# Fitting a nanobody to a DUF4259 protein

The target, a DUF4259 domain-containing protein from Actinomycetes: MNTPMEATRSAVAQVWQGVLDGTISRDEAHRWAAPWVEGDSGVEDPMTNSGLQHLHGFDLVWVDDARTTVRHGGGGLPAHTRTDVQQAFAAWRTACDSYDADPAGYLRRVKAAALAALSEESR

The starting nanobody: QVQLQESGGGLVQAGGSLRLSCAASEHTLRILIMGWFRQAPGKEREFVAAIFWNTGAKYYADSVKGRFTISRDNAKRTQYLQMSSLKPEDTAVYYCAATNYPGNLKDESDYKYWGQGTQVTVSS

Modelled complex:
């Protein structure tokens, strides 16, 4: 059962999907994740922890037109587009599967993906 | 409390490439932004690049745009900086930085955690 008192993979996925569907605001997702990200909650699963850190940051907004300064919540242009949030969700779900199948292999694959991103054209 | 460890610096000829790495300790539970700064002798430390940890969105100083690329390995709390088309002007100590608070991406005072630095020397 998913409750506000527990941080599980299914809870992370539900909140993330809610952000994408517009049923959960980015501010709500930030507030939901904050106790575990900002506190010492004892969450053991590294994929749950990774998801919580993503959700904690989706509420960032630019406070200036030059896009140099961000803040949690409030008015401003989102620092992360909906596409950014969607792509991160897909990557996180793939990471969960990869980690579960072969935790050591997961570390190799994530490193390889990070290095491959360095070889692509400027973004 | 938080430790960042840089690696990958060294000596390289102009036009060459280097890849820097920066790993955060397991005690770094929350990262919003990681970045790189550099300091040449006799100069102030300057912003190089930053990456939003959750999405991988990237930002660069104008002086390195198109030549440097930042990425991250979310699973190991490690970021990378690929430096290409290196110039003697890129010679500096490069510092990894991180923050768990929002702020100005280009302002070193808004980064809470710092590595000890790694030397990059580009010979002409």

The site had two parts. The nanobody's binding loops, CDR1 to CDR3, met target strands carrying Leu60, Trp62 and Val70, along with nearby Gln53, His54, His80 and Asp84. Its framework lay against a target helix bearing Ala114, Leu115 and Leu118.

All complexes described here were modeled, and every outcome was predicted from those models rather than measured. Residues are numbered sequentially along each chain, not by an antibody scheme. Every replacement was made in the nanobody, starting from the best version so far, called the working design.

## 1. Position 54

With methionine in place of Asn54 in CDR2, the nanobody was expected to be a stronger binder. The asparagine side chain had hydrogen-bonded to the target's His80 and His54 backbone. Methionine gave up those bonds but lay against target His54, Gly57, Phe58 and His80, suggesting that a flexible nonpolar chain suited this ring-lined patch. This became the working design.

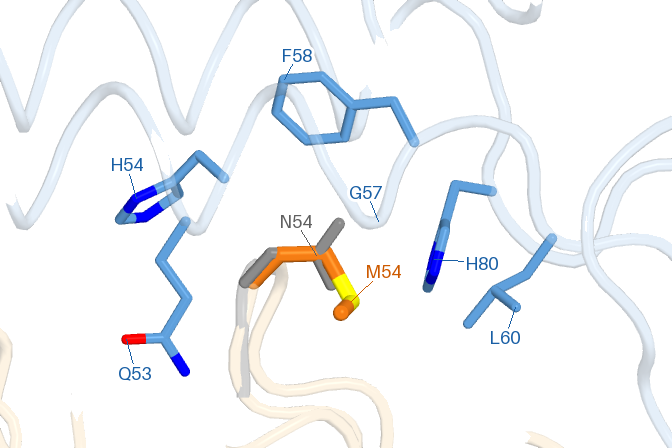
Methionine (orange) in place of Asn54 (gray), with target residues including His54, Phe58 and His80 in blue. These views use one predicted model apiece and draw its polar contacts as dashes; only those that persist from model to model count as bonds in the text.

## 2. Position 31

Serine in place of Ile31 in CDR1 was expected to give a weaker binder. Isoleucine had made no consistent contact, whereas serine's backbone hydrogen-bonded to target Gln53. However, the nanobody shifted and lost contacts with target Phe58, His72 and His80, which may have outweighed the new bond.

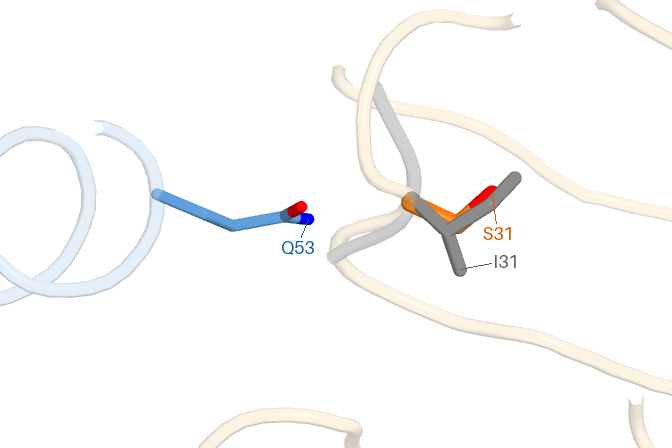
Serine in place of Ile31, beside target Gln53.

## 3. Position 53

Threonine in place of Trp53 produced what was expected to be a much weaker binder. Tryptophan had only grazed target Gln53, yet without it the nanobody could not be placed reliably. The contacts did not explain this, though the large ring may have supported CDR2's shape.

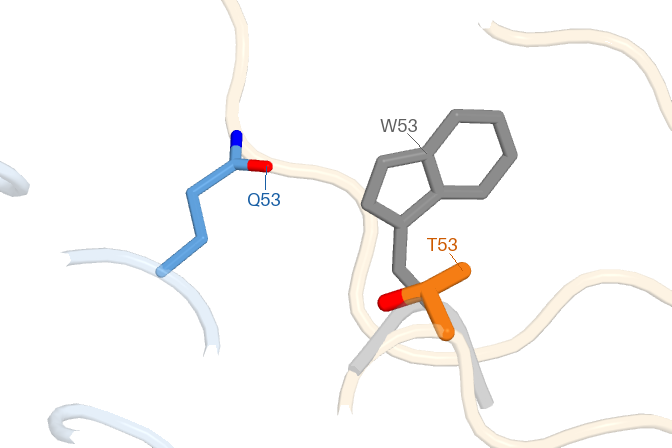
Threonine in place of Trp53, with target Gln53.

## 4. Positions 32, 52 and 59

This design combined phenylalanine in place of Leu32, isoleucine in place of Phe52 and phenylalanine in place of Tyr59. It was expected to be a far weaker binder. Phe52 had touched target Leu60, Trp62, Val70 and His80, while isoleucine reached only Trp62. The other two positions kept their partners, so the missing ring at 52 was a plausible cause, although it was not tested alone.

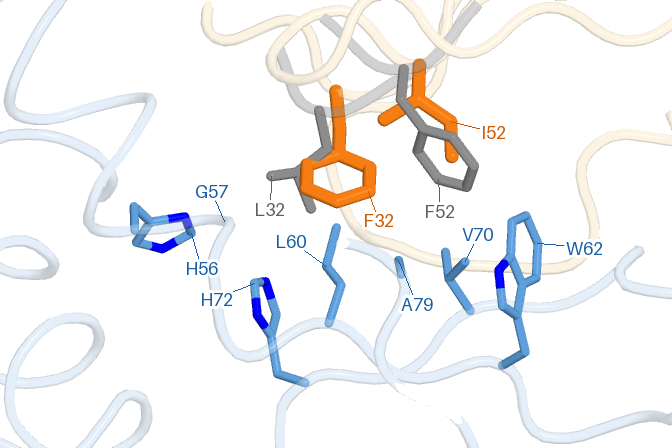
Isoleucine in place of Phe52 and phenylalanine in place of Leu32, near target Leu60, Trp62, Val70 and His72.

## 5. Positions 30, 31 and 55

Asparagine in place of Arg30, leucine in place of Ile31 and isoleucine in place of Thr55 were together expected to make a stronger binder. Asn30 stayed against target Val37 but lacked arginine's hydrogen bond to the Gly39 backbone, and position 31 still had no lasting partner. Ile55 rested on target His80 and Asp84, without threonine's hydrogen bond to His80 or contact with Phe58.

Meanwhile, the nanobody's Met54 traded target Gly57 and Phe58 for Ser50 and Gln53. No single replacement could be credited, and all three entered the working design.

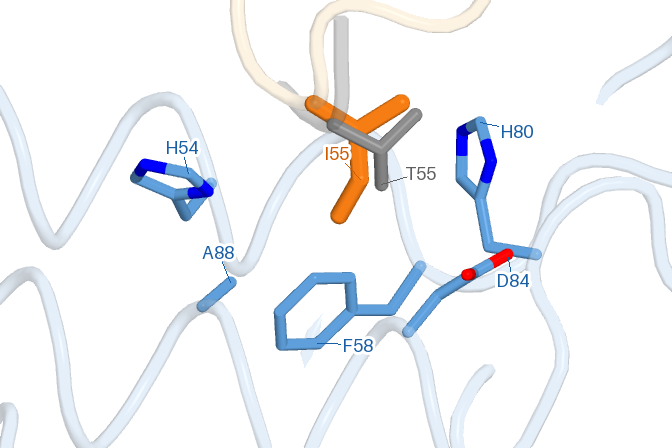
Isoleucine in place of Thr55, near target Phe58, His80 and Asp84.

## 6. Positions 53, 103 and 104

With leucine in place of Trp53, isoleucine in place of Gly103 and leucine in place of Asn104, a much weaker binder was expected. Gly103 had formed a backbone-to-backbone hydrogen bond with target Val70, and Asn104 had touched target Thr68. No dependable complex emerged. Crowding of CDR3 or the loss of Trp53 could each have been responsible.

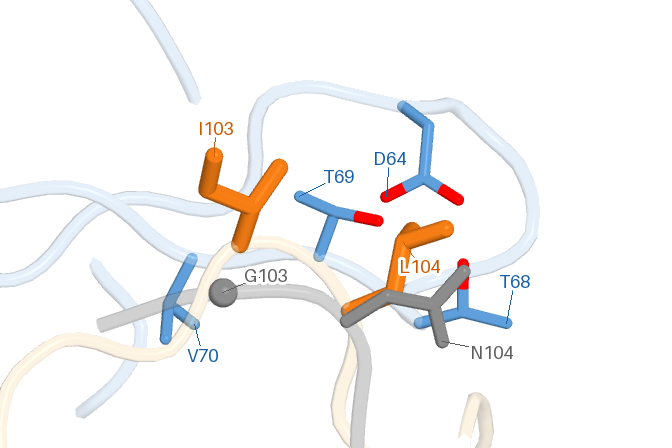
Isoleucine in place of Gly103 and leucine in place of Asn104, overlaid on the earlier pose near target Thr68 and Val70.

## 7. Position 104

Tyrosine in place of Asn104 was expected to make the nanobody a far weaker binder. Asparagine had sat against target Thr68, but the new design found no convincing position. The bulky ring may have disrupted the backbone hydrogen bonds on either side.

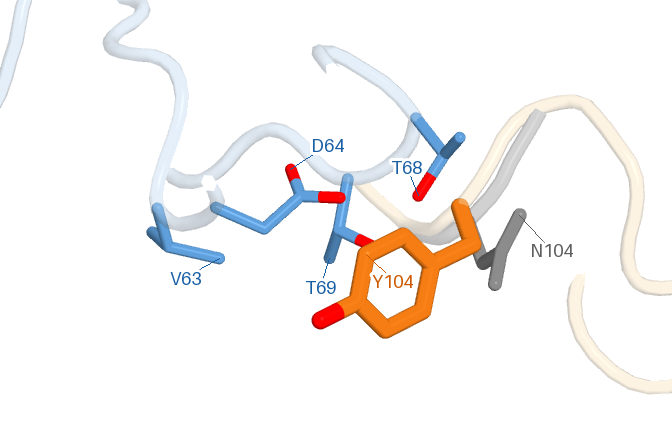
Tyrosine in place of Asn104, overlaid on the earlier pose near target Asp64, Thr68 and Thr69.

## 8. Position 57

The design with asparagine in place of Ala57 was expected to be a stronger binder. Alanine had made no regular contact, while the longer, polar asparagine hydrogen-bonded to target Asp84. An amide can donate such a bond to a carboxylate, and gaining one without losing other contacts probably explained the improvement. Asn57 joined the working design.

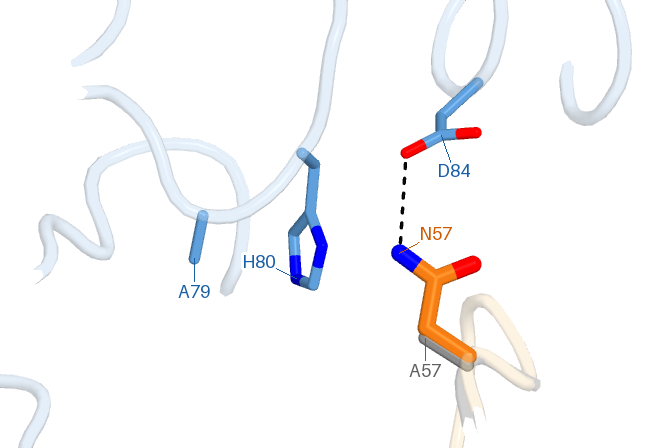
Asparagine in place of Ala57, beside target Ala79, His80 and Asp84.

## 9. Positions 57, 58 and 59

Aspartate in place of Asn57, threonine in place of Lys58 and glutamine in place of Tyr59 were expected to yield a much weaker binder. The old residues had supplied, respectively, a hydrogen bond to target Asp84, a salt bridge to Glu121 and contact with Trp62. The new complex was too uncertain to read. Repulsion between the two aspartates was possible, but could not be separated from the lost positive charge and ring.

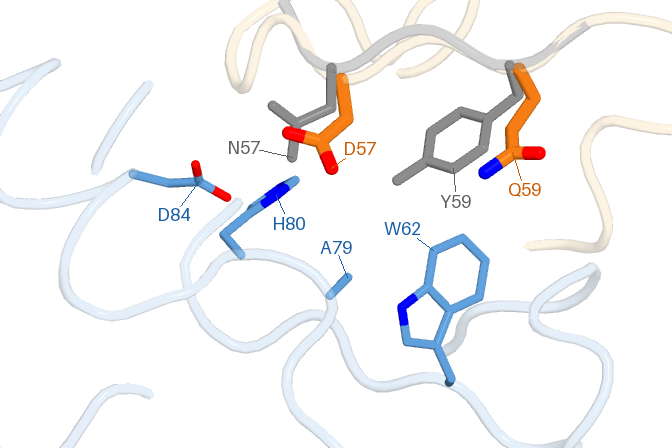
Aspartate in place of Asn57 and glutamine in place of Tyr59, overlaid on the earlier pose near target Trp62 and Asp84.

## 10. Positions 54, 102 and 103

Carrying leucine in place of Met54, histidine in place of Pro102 and phenylalanine in place of Gly103, this design was expected to be a far weaker binder. Leu54 no longer reached target Ser50. His102 made new hydrogen bonds but lost proline's contacts with target Arg71 and His72, while position 103's backbone bond moved from target Val70 to Thr69. The nanobody's Phe52 also left target Leu60 and His80, so the new bonds apparently could not offset the disturbed fit.

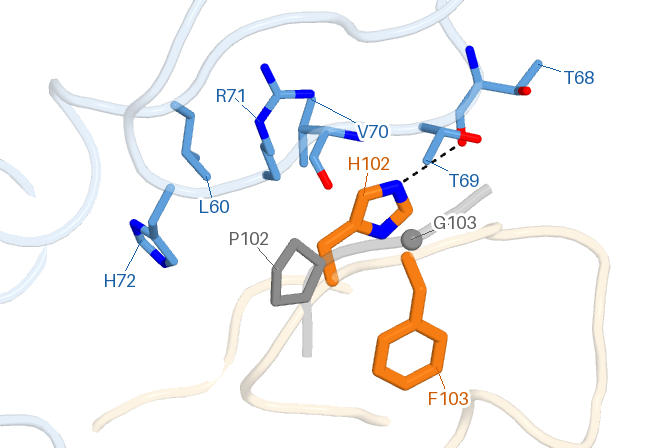
Histidine in place of Pro102 and phenylalanine in place of Gly103, along target Thr68 to His72.

## 11. Position 104

Serine in place of Asn104 left the expected binding about unchanged. Where asparagine had rested on target Thr68, serine only brushed Thr68 and Thr69, suggesting that close contact here mattered little. The working design kept Asn104.

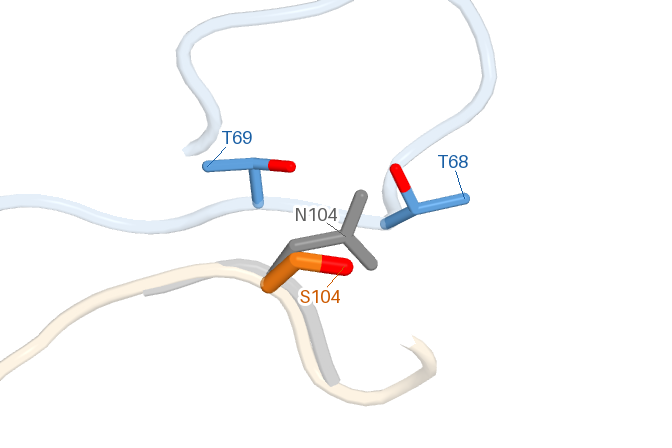
Serine in place of Asn104, beside target Thr68 and Thr69.

## 12. Position 55

Arginine in place of Ile55 was expected to result in a much weaker binder. Isoleucine had lain against target His80 and Asp84. Although arginine can pair with aspartate, it found no stable partner, and the nanobody adopted a different pose. The long, charged chain probably did not fit where threonine and isoleucine had.

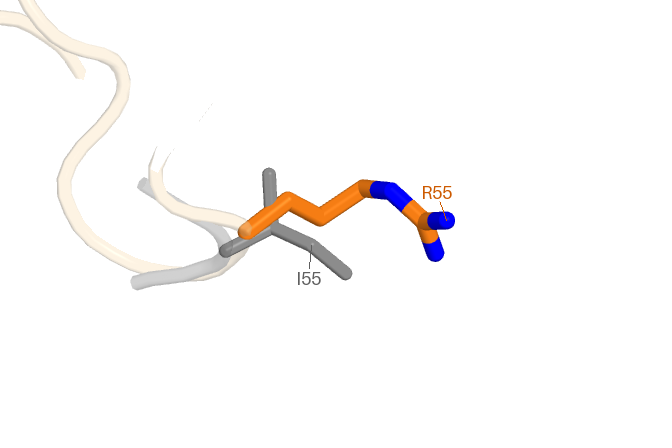
Arginine in place of Ile55, with the old nanobody overlaid on the new pose and no target residue near enough to draw.

## 13. Position 105

With tryptophan in place of Leu105, the nanobody was expected to be a far weaker binder. Leucine had leaned on target Trp62 while its backbone bonded to that of target Thr68. No reliable arrangement emerged with tryptophan, perhaps because its size prevented both interactions from forming together.

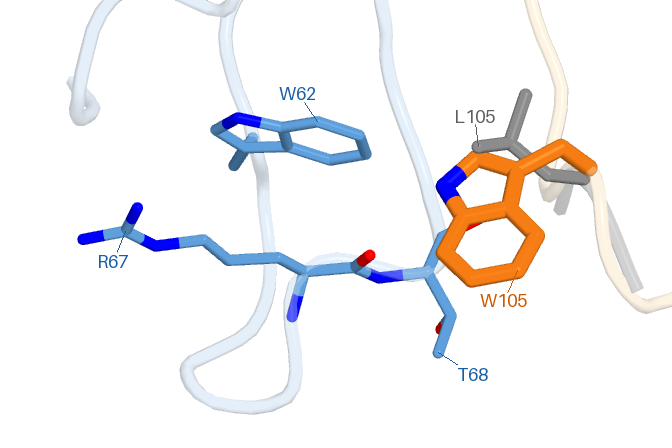
Tryptophan in place of Leu105, overlaid on the earlier pose near target Trp62, Arg67 and Thr68.

## 14. Position 104

Leucine in place of Asn104, this time alone, was expected to give a much weaker binder. Asparagine's contact with target Thr68 gave way to an uncertain complex. Since serine was tolerated and tyrosine was not, this position seemed to need a small polar residue, possibly to preserve the loop's shape.

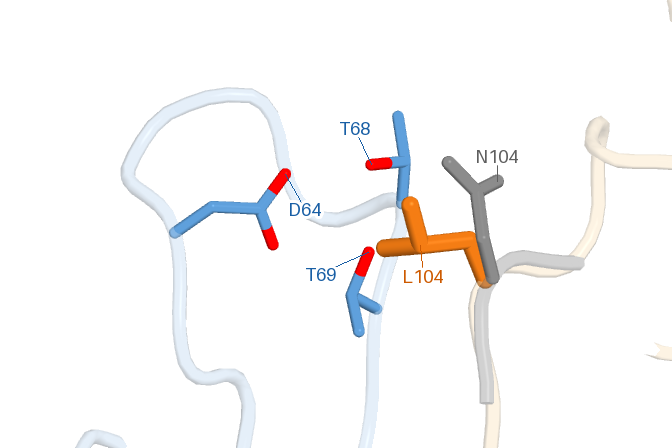
Leucine in place of Asn104, overlaid on the earlier pose near target Asp64, Thr68 and Thr69.

## 15. Position 105

Glutamate in place of Leu105 made for a design expected to be a far weaker binder. It could not be positioned with confidence. Leucine had offered target Trp62 a nonpolar surface, which a charged group would replace poorly. Together with the tryptophan result, this suggested that both size and chemistry mattered.

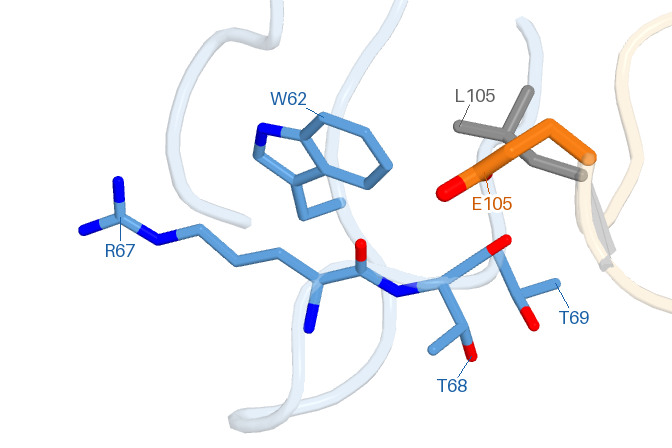
Glutamate in place of Leu105, overlaid on the earlier pose near target Trp62 and Thr68.

## 16. Position 32

Methionine in place of Leu32 was expected to give a binder of similar strength. Both side chains touched target Leu60, which apparently accepted either nonpolar partner. The working design retained leucine.

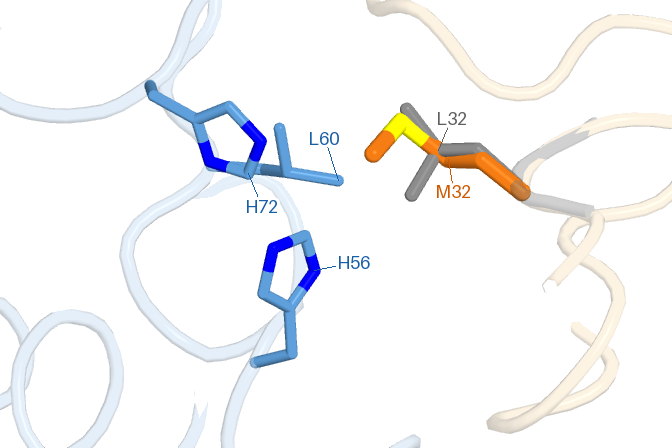
Methionine in place of Leu32, near target His56, Leu60 and His72.

## The resulting nanobody

The best overall was design 8: QVQLQESGGGLVQAGGSLRLSCAASEHTLNLLIMGWFRQAPGKEREFVAAIFWMIGNKYYADSVKGRFTISRDNAKRTQYLQMSSLKPEDTAVYYCAATNYPGNLKDESDYKYWGQGTQVTVSS

It carried Asn30, Leu31, Met54, Ile55 and Asn57. Its interface was modeled with confidence, and it was expected to be a much stronger binder than the starting nanobody.

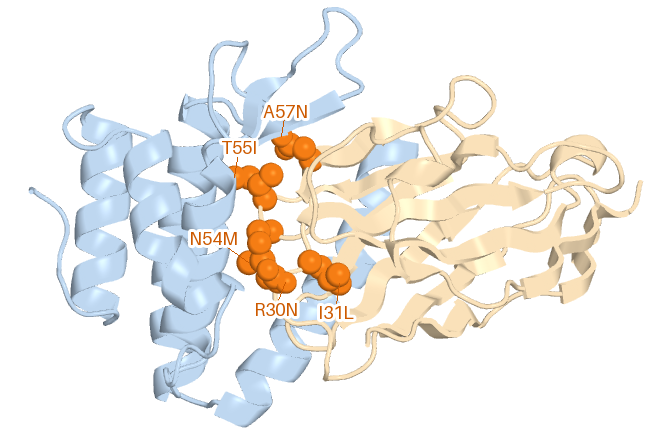
The final complex, with the target pale blue, the nanobody pale orange and the changed side chains as orange spheres.

## What this target wants

In CDR2, the predictions favored methionine at 54 beside target His54, a compact side chain at 55 against target His80, and a neutral hydrogen-bond donor at 57 facing target Asp84. They also favored keeping Trp53, despite its slight contact, and probably the ring of Phe52.

In CDR3, they favored preserving the backbone bonds to target Thr68 and Val70, with a small polar residue at 104 and leucine at 105. Pro102 and Gly103 looked worth keeping, as did Lys58 and Tyr59 in CDR2, though these were changed only in combinations. Position 32 accepted leucine or methionine, and the framework contacts around target Leu118 went untested.

The predictions argued against serine at 31, arginine at 55, bulky hydrophobic residues at 104, and an oversized or acidic residue at 105. New hydrogen bonds appeared to help only when the surrounding contacts survived.